Student: The target is the NTF2 domain of a putative G3BP-like protein from Schizosaccharomyces pombe: IGWMFVQEYYTYLNKEPNRLHCFYTKKSTLIHGDEGESISLCHGQQEIHNKILDLDFQNCKVLISNVDSLASSNGGIVIQVLGEMSNKGKLSRKFAQTFFLAEQPNGYFVLNDIFRF

The starting antibody Fv is: VH: EVQLLESGGGLVQPGGSLRLSCAASGFTFSSYKMSWVRQAPGKGLEWVSSINKDGTNTYYADSVKGRFTISRDNSKNTLYLQMNSLRAEDTAVYYCARYNVGKSIMQLVMDVWGQGTTVTVSS VL: QAVLTQPASLSASPGASASLTCTLRSGINVLDQYIYWYQQKPGSPPQYLLRYHSDYNKQQGSGVPSRFSGSKDASANAGILLISGLQSEDEADYYCMIFHDDSDVFGGGTKLTVL

Predicted structure:
Amino acid sequence: IGWMFVQEYYTYLNKEPNRLHCFYTKKSTLIHGDEGESISLCHGQQEIHNKILDLDFQNCKVLISNVDSLASSNGGIVIQVLGEMSNKGKLSRKFAQTFFLAEQPNGYFVLNDIFRF
Amino acid sequence: EVQLLESGGGLVQPGGSLRLSCAASGFTFSSYKMSWVRQAPGKGLEWVSSINKDGTNTYYADSVKGRFTISRDNSKNTLYLQMNSLRAEDTAVYYCARYNVGKSIMQLVMDVWGQGTTVTVSS
Amino acid sequence: QAVLTQPASLSASPGASASLTCTLRSGINVLDQYIYWYQQKPGSPPQYLLRYHSDYNKQQGSGVPSRFSGSKDASANAGILLISGLQSEDEADYYCMIFHDDSDVFGGGTKLTVL
């Protein structure tokens, strides 16, 4: 289940990044930055959408080295992804991304998202 | 063969109660989220309630909140809907349905439906 | 204002194509939505046909012929179910559904008649 989400998420990041915000809701929070960078949280789907647009993914290619998933409280799922990504044909950079998927009546949404290079 | 079979429908007066059951077979019931969907005579489908695998998360349509309670007994492979304070507008065929993962866990699909049980609320 | 609007009925000839629309309420962008389609024949429960989010995220129901397909019309803010090569057994009610506001929300349904 965890790797199914990861395939879907990074396919959208590669093919249709302007739709990535669809995985989030008004309850969601996101951090995106470099290792050690001081960063404010994005709160809610609109701020997350704006942040994703600002990251300007263009033909971003992702190579996944690890996906771990653990069942968590209230039917949630913690997912950690390790990999490399290359945006705009630039040199690849290693990253870690942690998702918490929360339940909703007919599936999941990304409640928390932490991305660091 | 994966099957869902509803029971417990009937004729009841307004203000009354009924308990619906949905017997599951042919799959590991405890591994699946479940739902109730109803259809009033000559009308379309209306989602009623959903429950997660272990019963810890339950969800209700606004039209039934506070009156209906969804539950499950995984040891008996059975889904339940307790309906209280019934109203004429609750008259419908009630289906149970299984959620399943298609290509996405973000939005599950209701891939298996029971044959339905009829609830009629009239004086 | 209904969340999903479907035409009440549609007729088409055997062998032709039918395009069934599911229009979303203003304020809900069809491009953000997983659009589900269900078929229901008289006296039977609904049957899952397909789900469409994008060409990269779509799923056909088990045993559903490839002549059933989903798409979106962004300018009309509508999900589309296309049934090509219509057969007499395709005569049925068709419901769209989205997940909206913590609920599975169905359209009113379209009765497809094959004449």

How does it sit?

Tutor: All structures and outcomes here are computed, not measured. Numbering is sequential along each chain, and residues without VH or VL are the target's.

Both chains grip the Gln104–Gly107 loop, with VH also engaging Glu103. CDR-H3 lies against Phe5, Phe23 and Tyr108, while CDR-L2 covers the helix bearing Glu8 and Tyr12.

Student: VH Lys33 and VH Asn57 bond to Glu103, and VH Leu108 touches Asn106 and Gly107. With VH Lys33Trp, Asn57Ser and Leu108Asn, would binding get stronger?

Tutor: No, it is predicted to weaken instead. The tryptophan still contacts Glu103, but the salt bridge and CDR-H2's hydrogen bonds to it disappear, which probably contributes.

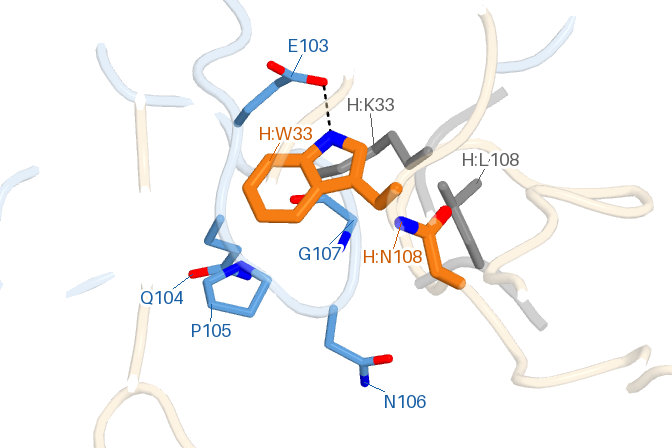
VH Lys33Trp and Leu108Asn beside Glu103–Gly107, with old side chains gray, new ones orange and target residues blue. Only one of the repeated predictions is pictured each time, with dashes for its possible hydrogen bonds; the discussion ignores those that don't recur across predictions.

Student: VH Met106 nestles among Phe5, Phe23, Tyr108 and Phe109, and VL Tyr56 touches Lys15 and Glu16. Is the VH Met106Leu, VL Tyr56Ser mutant a poorer binder than the starting design?

Tutor: No, it is modelled as equivalent. Leucine keeps most of the aromatic neighbors and serine hydrogen-bonds to Glu16, perhaps offsetting lost packing. Neither is retained.

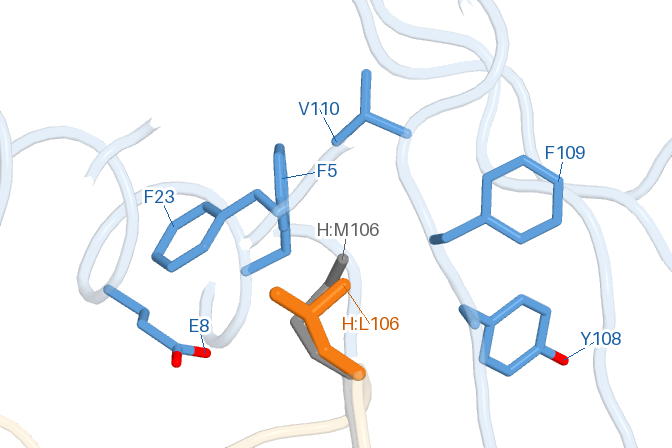
VH Met106Leu among Phe5, Phe23, Tyr108 and Phe109.

Student: VH Asn52 hydrogen-bonds to Glu103, and VH Ser104 to Glu8. Give me a call on VH Asn52Arg with Ser104Lys: keep, cut, or indifferent?

Tutor: Cut; predicted binding worsens greatly. No reliable bound arrangement emerges, so contacts cannot explain it. These long side chains may not fit, despite their complementary charge.

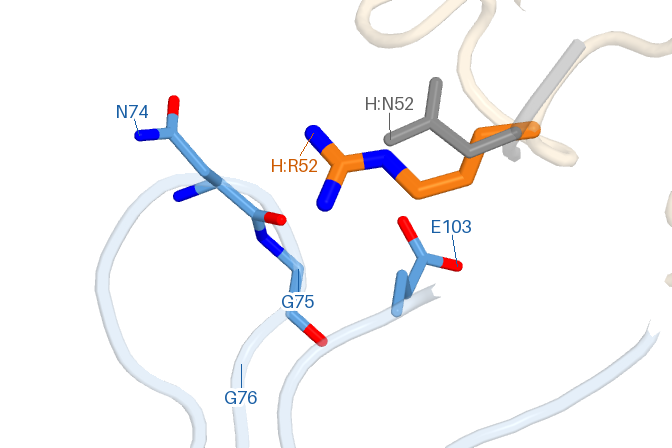
VH Asn52Arg near Asn74 and Glu103.

Student: VH Lys103 grazes Met4 and Glu8, VL Leu31 rests on Arg19, and VL Asn57 contacts Glu8 and Tyr12. What would you expect from VH Lys103Asn with VL Leu31Gly and Asn57Ser?

Tutor: Expect slightly stronger binding, so all three carry forward. Asparagine stays peripheral, serine keeps the same partners and glycine nearly leaves Arg19, so the contacts offer no clear reason.

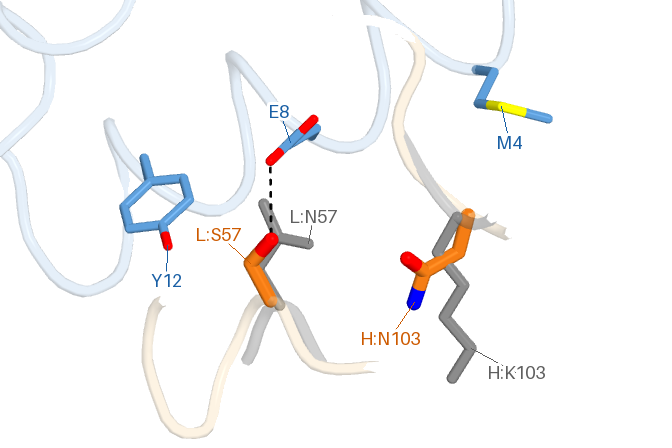
VL Asn57Ser and VH Lys103Asn near Met4, Glu8 and Tyr12.

Student: VH Gln107 now only brushes Gln104 and Asn106. Is binding lower or higher after VH Gln107Gly?

Tutor: Neither; the prediction is essentially the same, and glutamine stays. Glycine hardly reaches Asn106 and two neighboring backbone hydrogen bonds vanish, though added packing elsewhere may compensate.

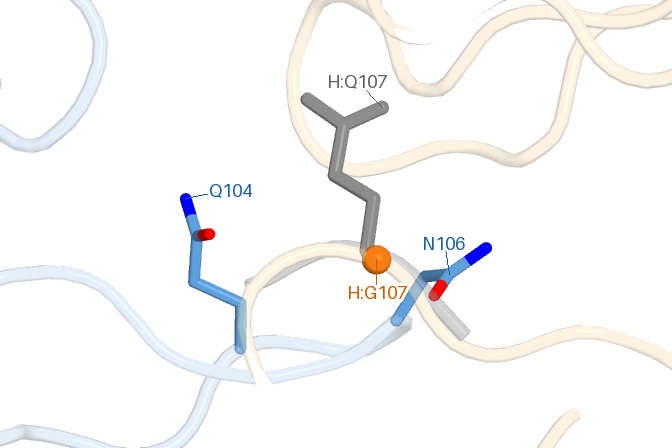
VH Gln107Gly near Gln104 and Asn106.

Student: VH Tyr59 lies against Gln104 and Pro105, and VL Ser57 hydrogen-bonds to Glu8. How does binding shift, if at all, with VH Tyr59Val and VL Ser57Tyr?

Tutor: It shifts downward in the prediction. Valine reaches only Pro105, and CDR-H2 loses hydrogen bonds to Glu103 and Asn74. The new tyrosine lies along the helix without bonding to Glu8. Either substitution could be responsible.

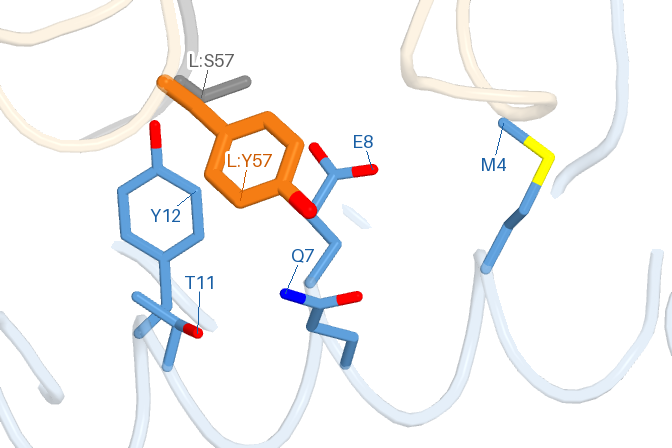
VL Ser57Tyr beside Glu8, Thr11 and Tyr12.

Student: VL Gly31 scarcely meets Arg19, and VL Asp104 bonds to Asn106. Would VL Gly31Leu with Asp104Tyr strengthen binding?

Tutor: Yes, modelled binding gets stronger, making this the best design so far. Leucine regains Arg19, while tyrosine covers Pro105 and Asn106 and hydrogen-bonds to their backbone. Both may help by burying more surface.

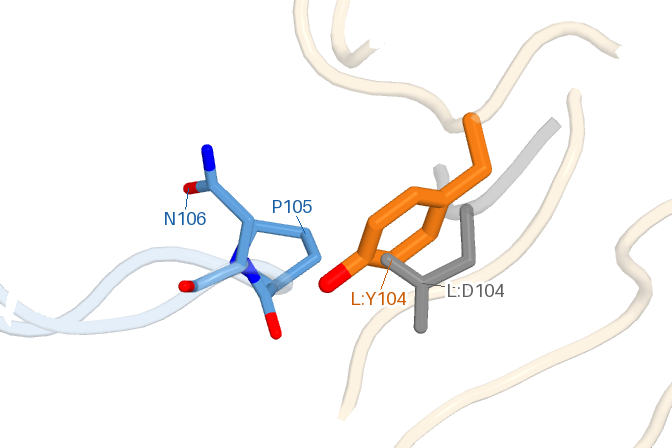
VL Asp104Tyr beside Pro105 and Asn106.

Student: VH Gly102 only skims Met4. Is the VH Gly102Arg mutant poorer than the best design so far?

Tutor: No, it is a predicted equivalent, and glycine stays. Arginine also hardly meets Met4, apparently finding no partner for its charge.

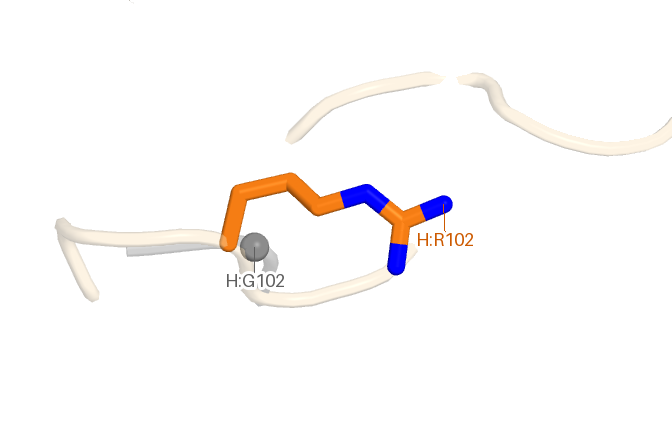
VH Gly102Arg, with no target residue close enough to draw.

Student: VL His53 bonds to Tyr12, while VL Phe99 and VL Tyr104 cover Pro105 and Asn106. Keep, cut, or indifferent on VL His53Phe, Phe99Tyr and Tyr104Asp?

Tutor: Indifferent; computed binding is flat, and none is adopted. Phenylalanine trades the Tyr12 hydrogen bond for Cys22 contact, the new tyrosine preserves loop packing, and aspartate loses Pro105. Gains and losses may cancel.

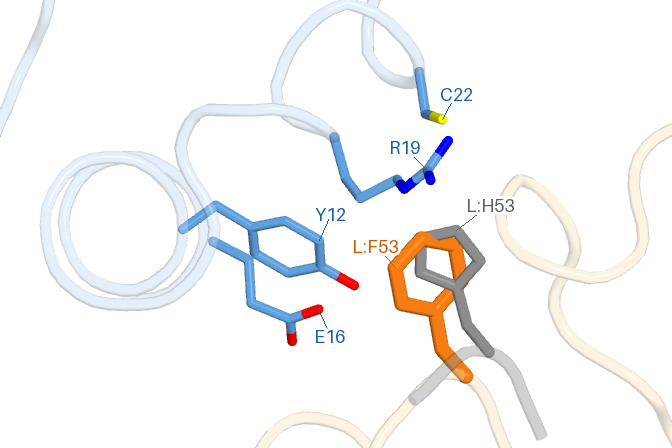
VL His53Phe among Tyr12, Arg19 and Cys22.

Student: VH Ile105 touches Ile1, Met4, Phe5 and Tyr108, and VL Ser54 hydrogen-bonds to Glu16. What would you expect from VH Ile105Met with VL Ser54Leu?

Tutor: Expect slightly stronger binding, and both carry forward. Methionine holds Phe5 and Tyr108, while leucine settles against Tyr12 and Glu16. Extra nonpolar contact there may help, though neither substitution is isolated.

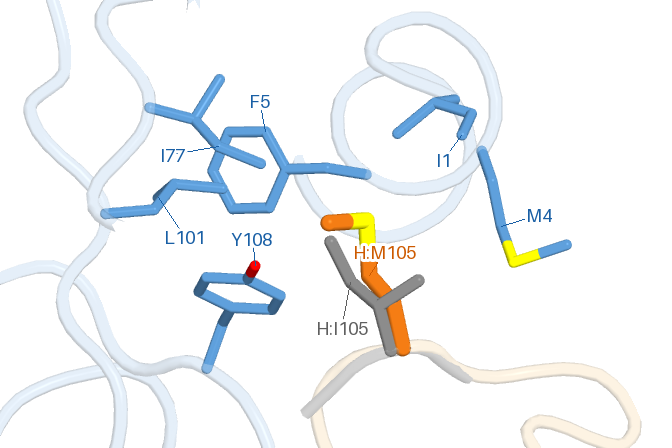
VH Ile105Met near Met4, Phe5 and Tyr108.

Student: VH Gln107 now hydrogen-bonds to Asn106, and VL Tyr56 to Glu16. Is binding lower or higher after VH Gln107Leu and VL Tyr56Thr?

Tutor: Lower, by prediction. Leucine makes little contact, threonine touches only Lys15, and VH Met105 loses its backbone bond to Tyr108. Earlier substitutions at both positions are tolerated, so the combined losses may be what matters.

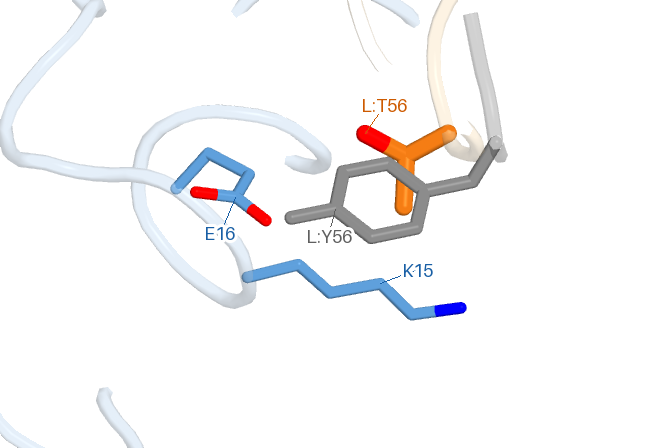
VL Tyr56Thr beside Lys15 and Glu16.

Student: VH Tyr59 still rests on Gln104 and Pro105. Could you tell me how binding shifts, if at all, with VH Tyr59Phe?

Tutor: Predicted binding shifts upward, and phenylalanine is kept. The ring also reaches Glu103, and VH Tyr99 gains a hydrogen bond to the Pro105 backbone. Removing the hydroxyl probably lets the ring seat more snugly.

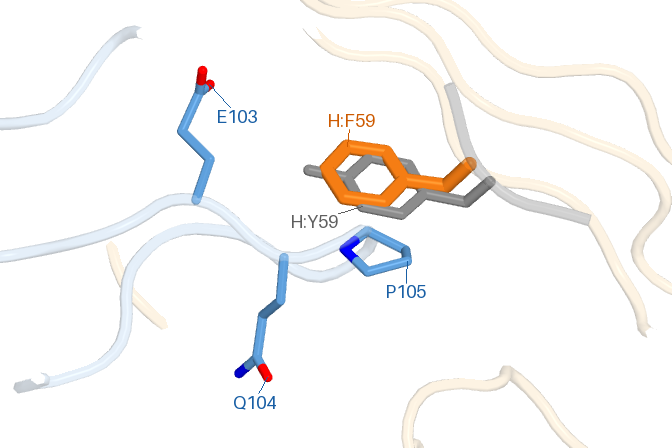
VH Tyr59Phe against Glu103, Gln104 and Pro105.

Student: VH Met105 touches Met4, Phe5 and Tyr108, and VL Tyr104 holds Pro105 and Asn106. Would VH Met105Ile with VL Tyr104Asp bind more strongly?

Tutor: No, it is expected to weaken instead. Isoleucine keeps the same partners, but aspartate retains only a hydrogen bond to Asn106. That suggests the lost ring matters, although an earlier mutant tolerates its loss alongside other substitutions.

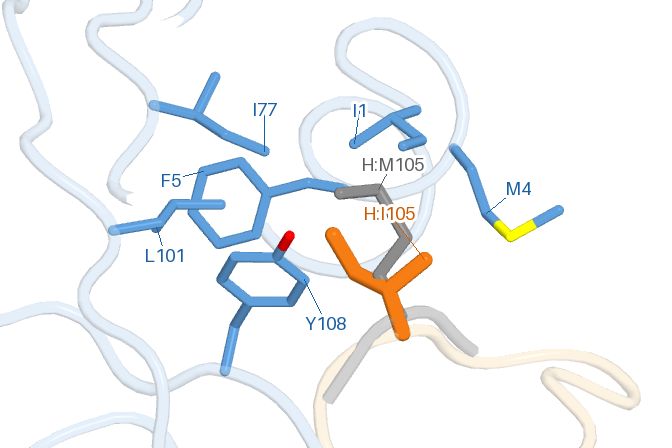
VH Met105Ile near Met4, Phe5 and Tyr108.

Student: VH Phe59 covers Glu103–Pro105, VL Leu31 meets Arg19, and VL Leu54 touches Tyr12 and Glu16. Is VH Phe59Tyr with VL Leu31Gly and Leu54Ser poorer than the best design so far?

Tutor: Yes, far poorer in the prediction. All three lose packing, which hydrogen bonds from glycine to Arg19 and serine to Glu16 apparently cannot replace. Only the VH change has been compared alone, so the others' shares are uncertain.

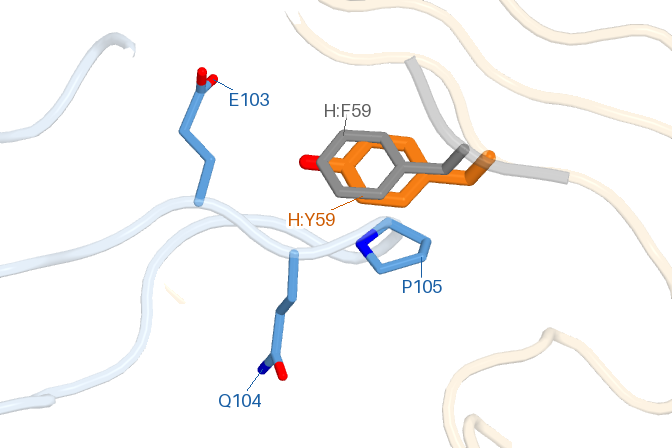
VH Phe59Tyr beside Glu103, Gln104 and Pro105.

Student: Which design is best overall?

Tutor: The one carrying VH Tyr59Phe, Lys103Asn and Ile105Met with VL Ser54Leu, Asn57Ser and Asp104Tyr, predicted to bind far better than the start: VH: EVQLLESGGGLVQPGGSLRLSCAASGFTFSSYKMSWVRQAPGKGLEWVSSINKDGTNTFYADSVKGRFTISRDNSKNTLYLQMNSLRAEDTAVYYCARYNVGNSMMQLVMDVWGQGTTVTVSS VL: QAVLTQPASLSASPGASASLTCTLRSGINVLDQYIYWYQQKPGSPPQYLLRYHLDYSKQQGSGVPSRFSGSKDASANAGILLISGLQSEDEADYYCMIFHDDSYVFGGGTKLTVL

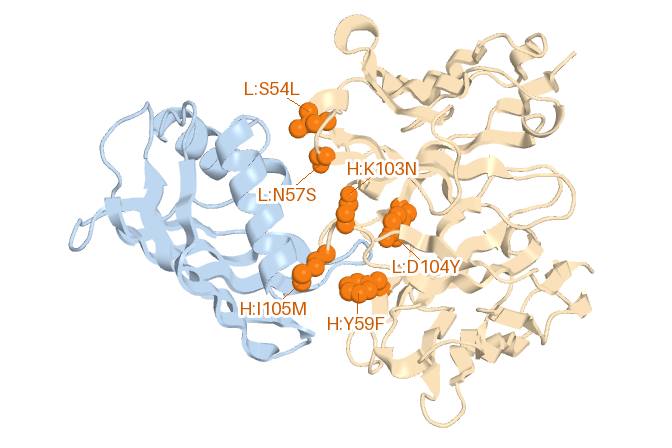
The final complex, with target pale blue, binder pale orange and side chains that differ from the start as orange spheres.

Student: What does this target want from a binder?

Tutor: The predictions favor aromatic rings around Pro105, most clearly VH Phe59 and probably VL Tyr104. They favor VH Lys33, VH Asn52 and VH Asn57 as polar partners around Glu103, and hydrophobic side chains at VH 105 and 106 against Phe5 and Tyr108. Leucines at VL 31 and 54 may help over Arg19 and Tyr12.

The warnings all come from combined substitutions. The predictions disfavor stripping Glu103 of hydrogen bonds, placing long cations at VH 52 and 104, losing the bonds of VH Gln107 and VL Tyr56 together, and giving up several packing contacts at once.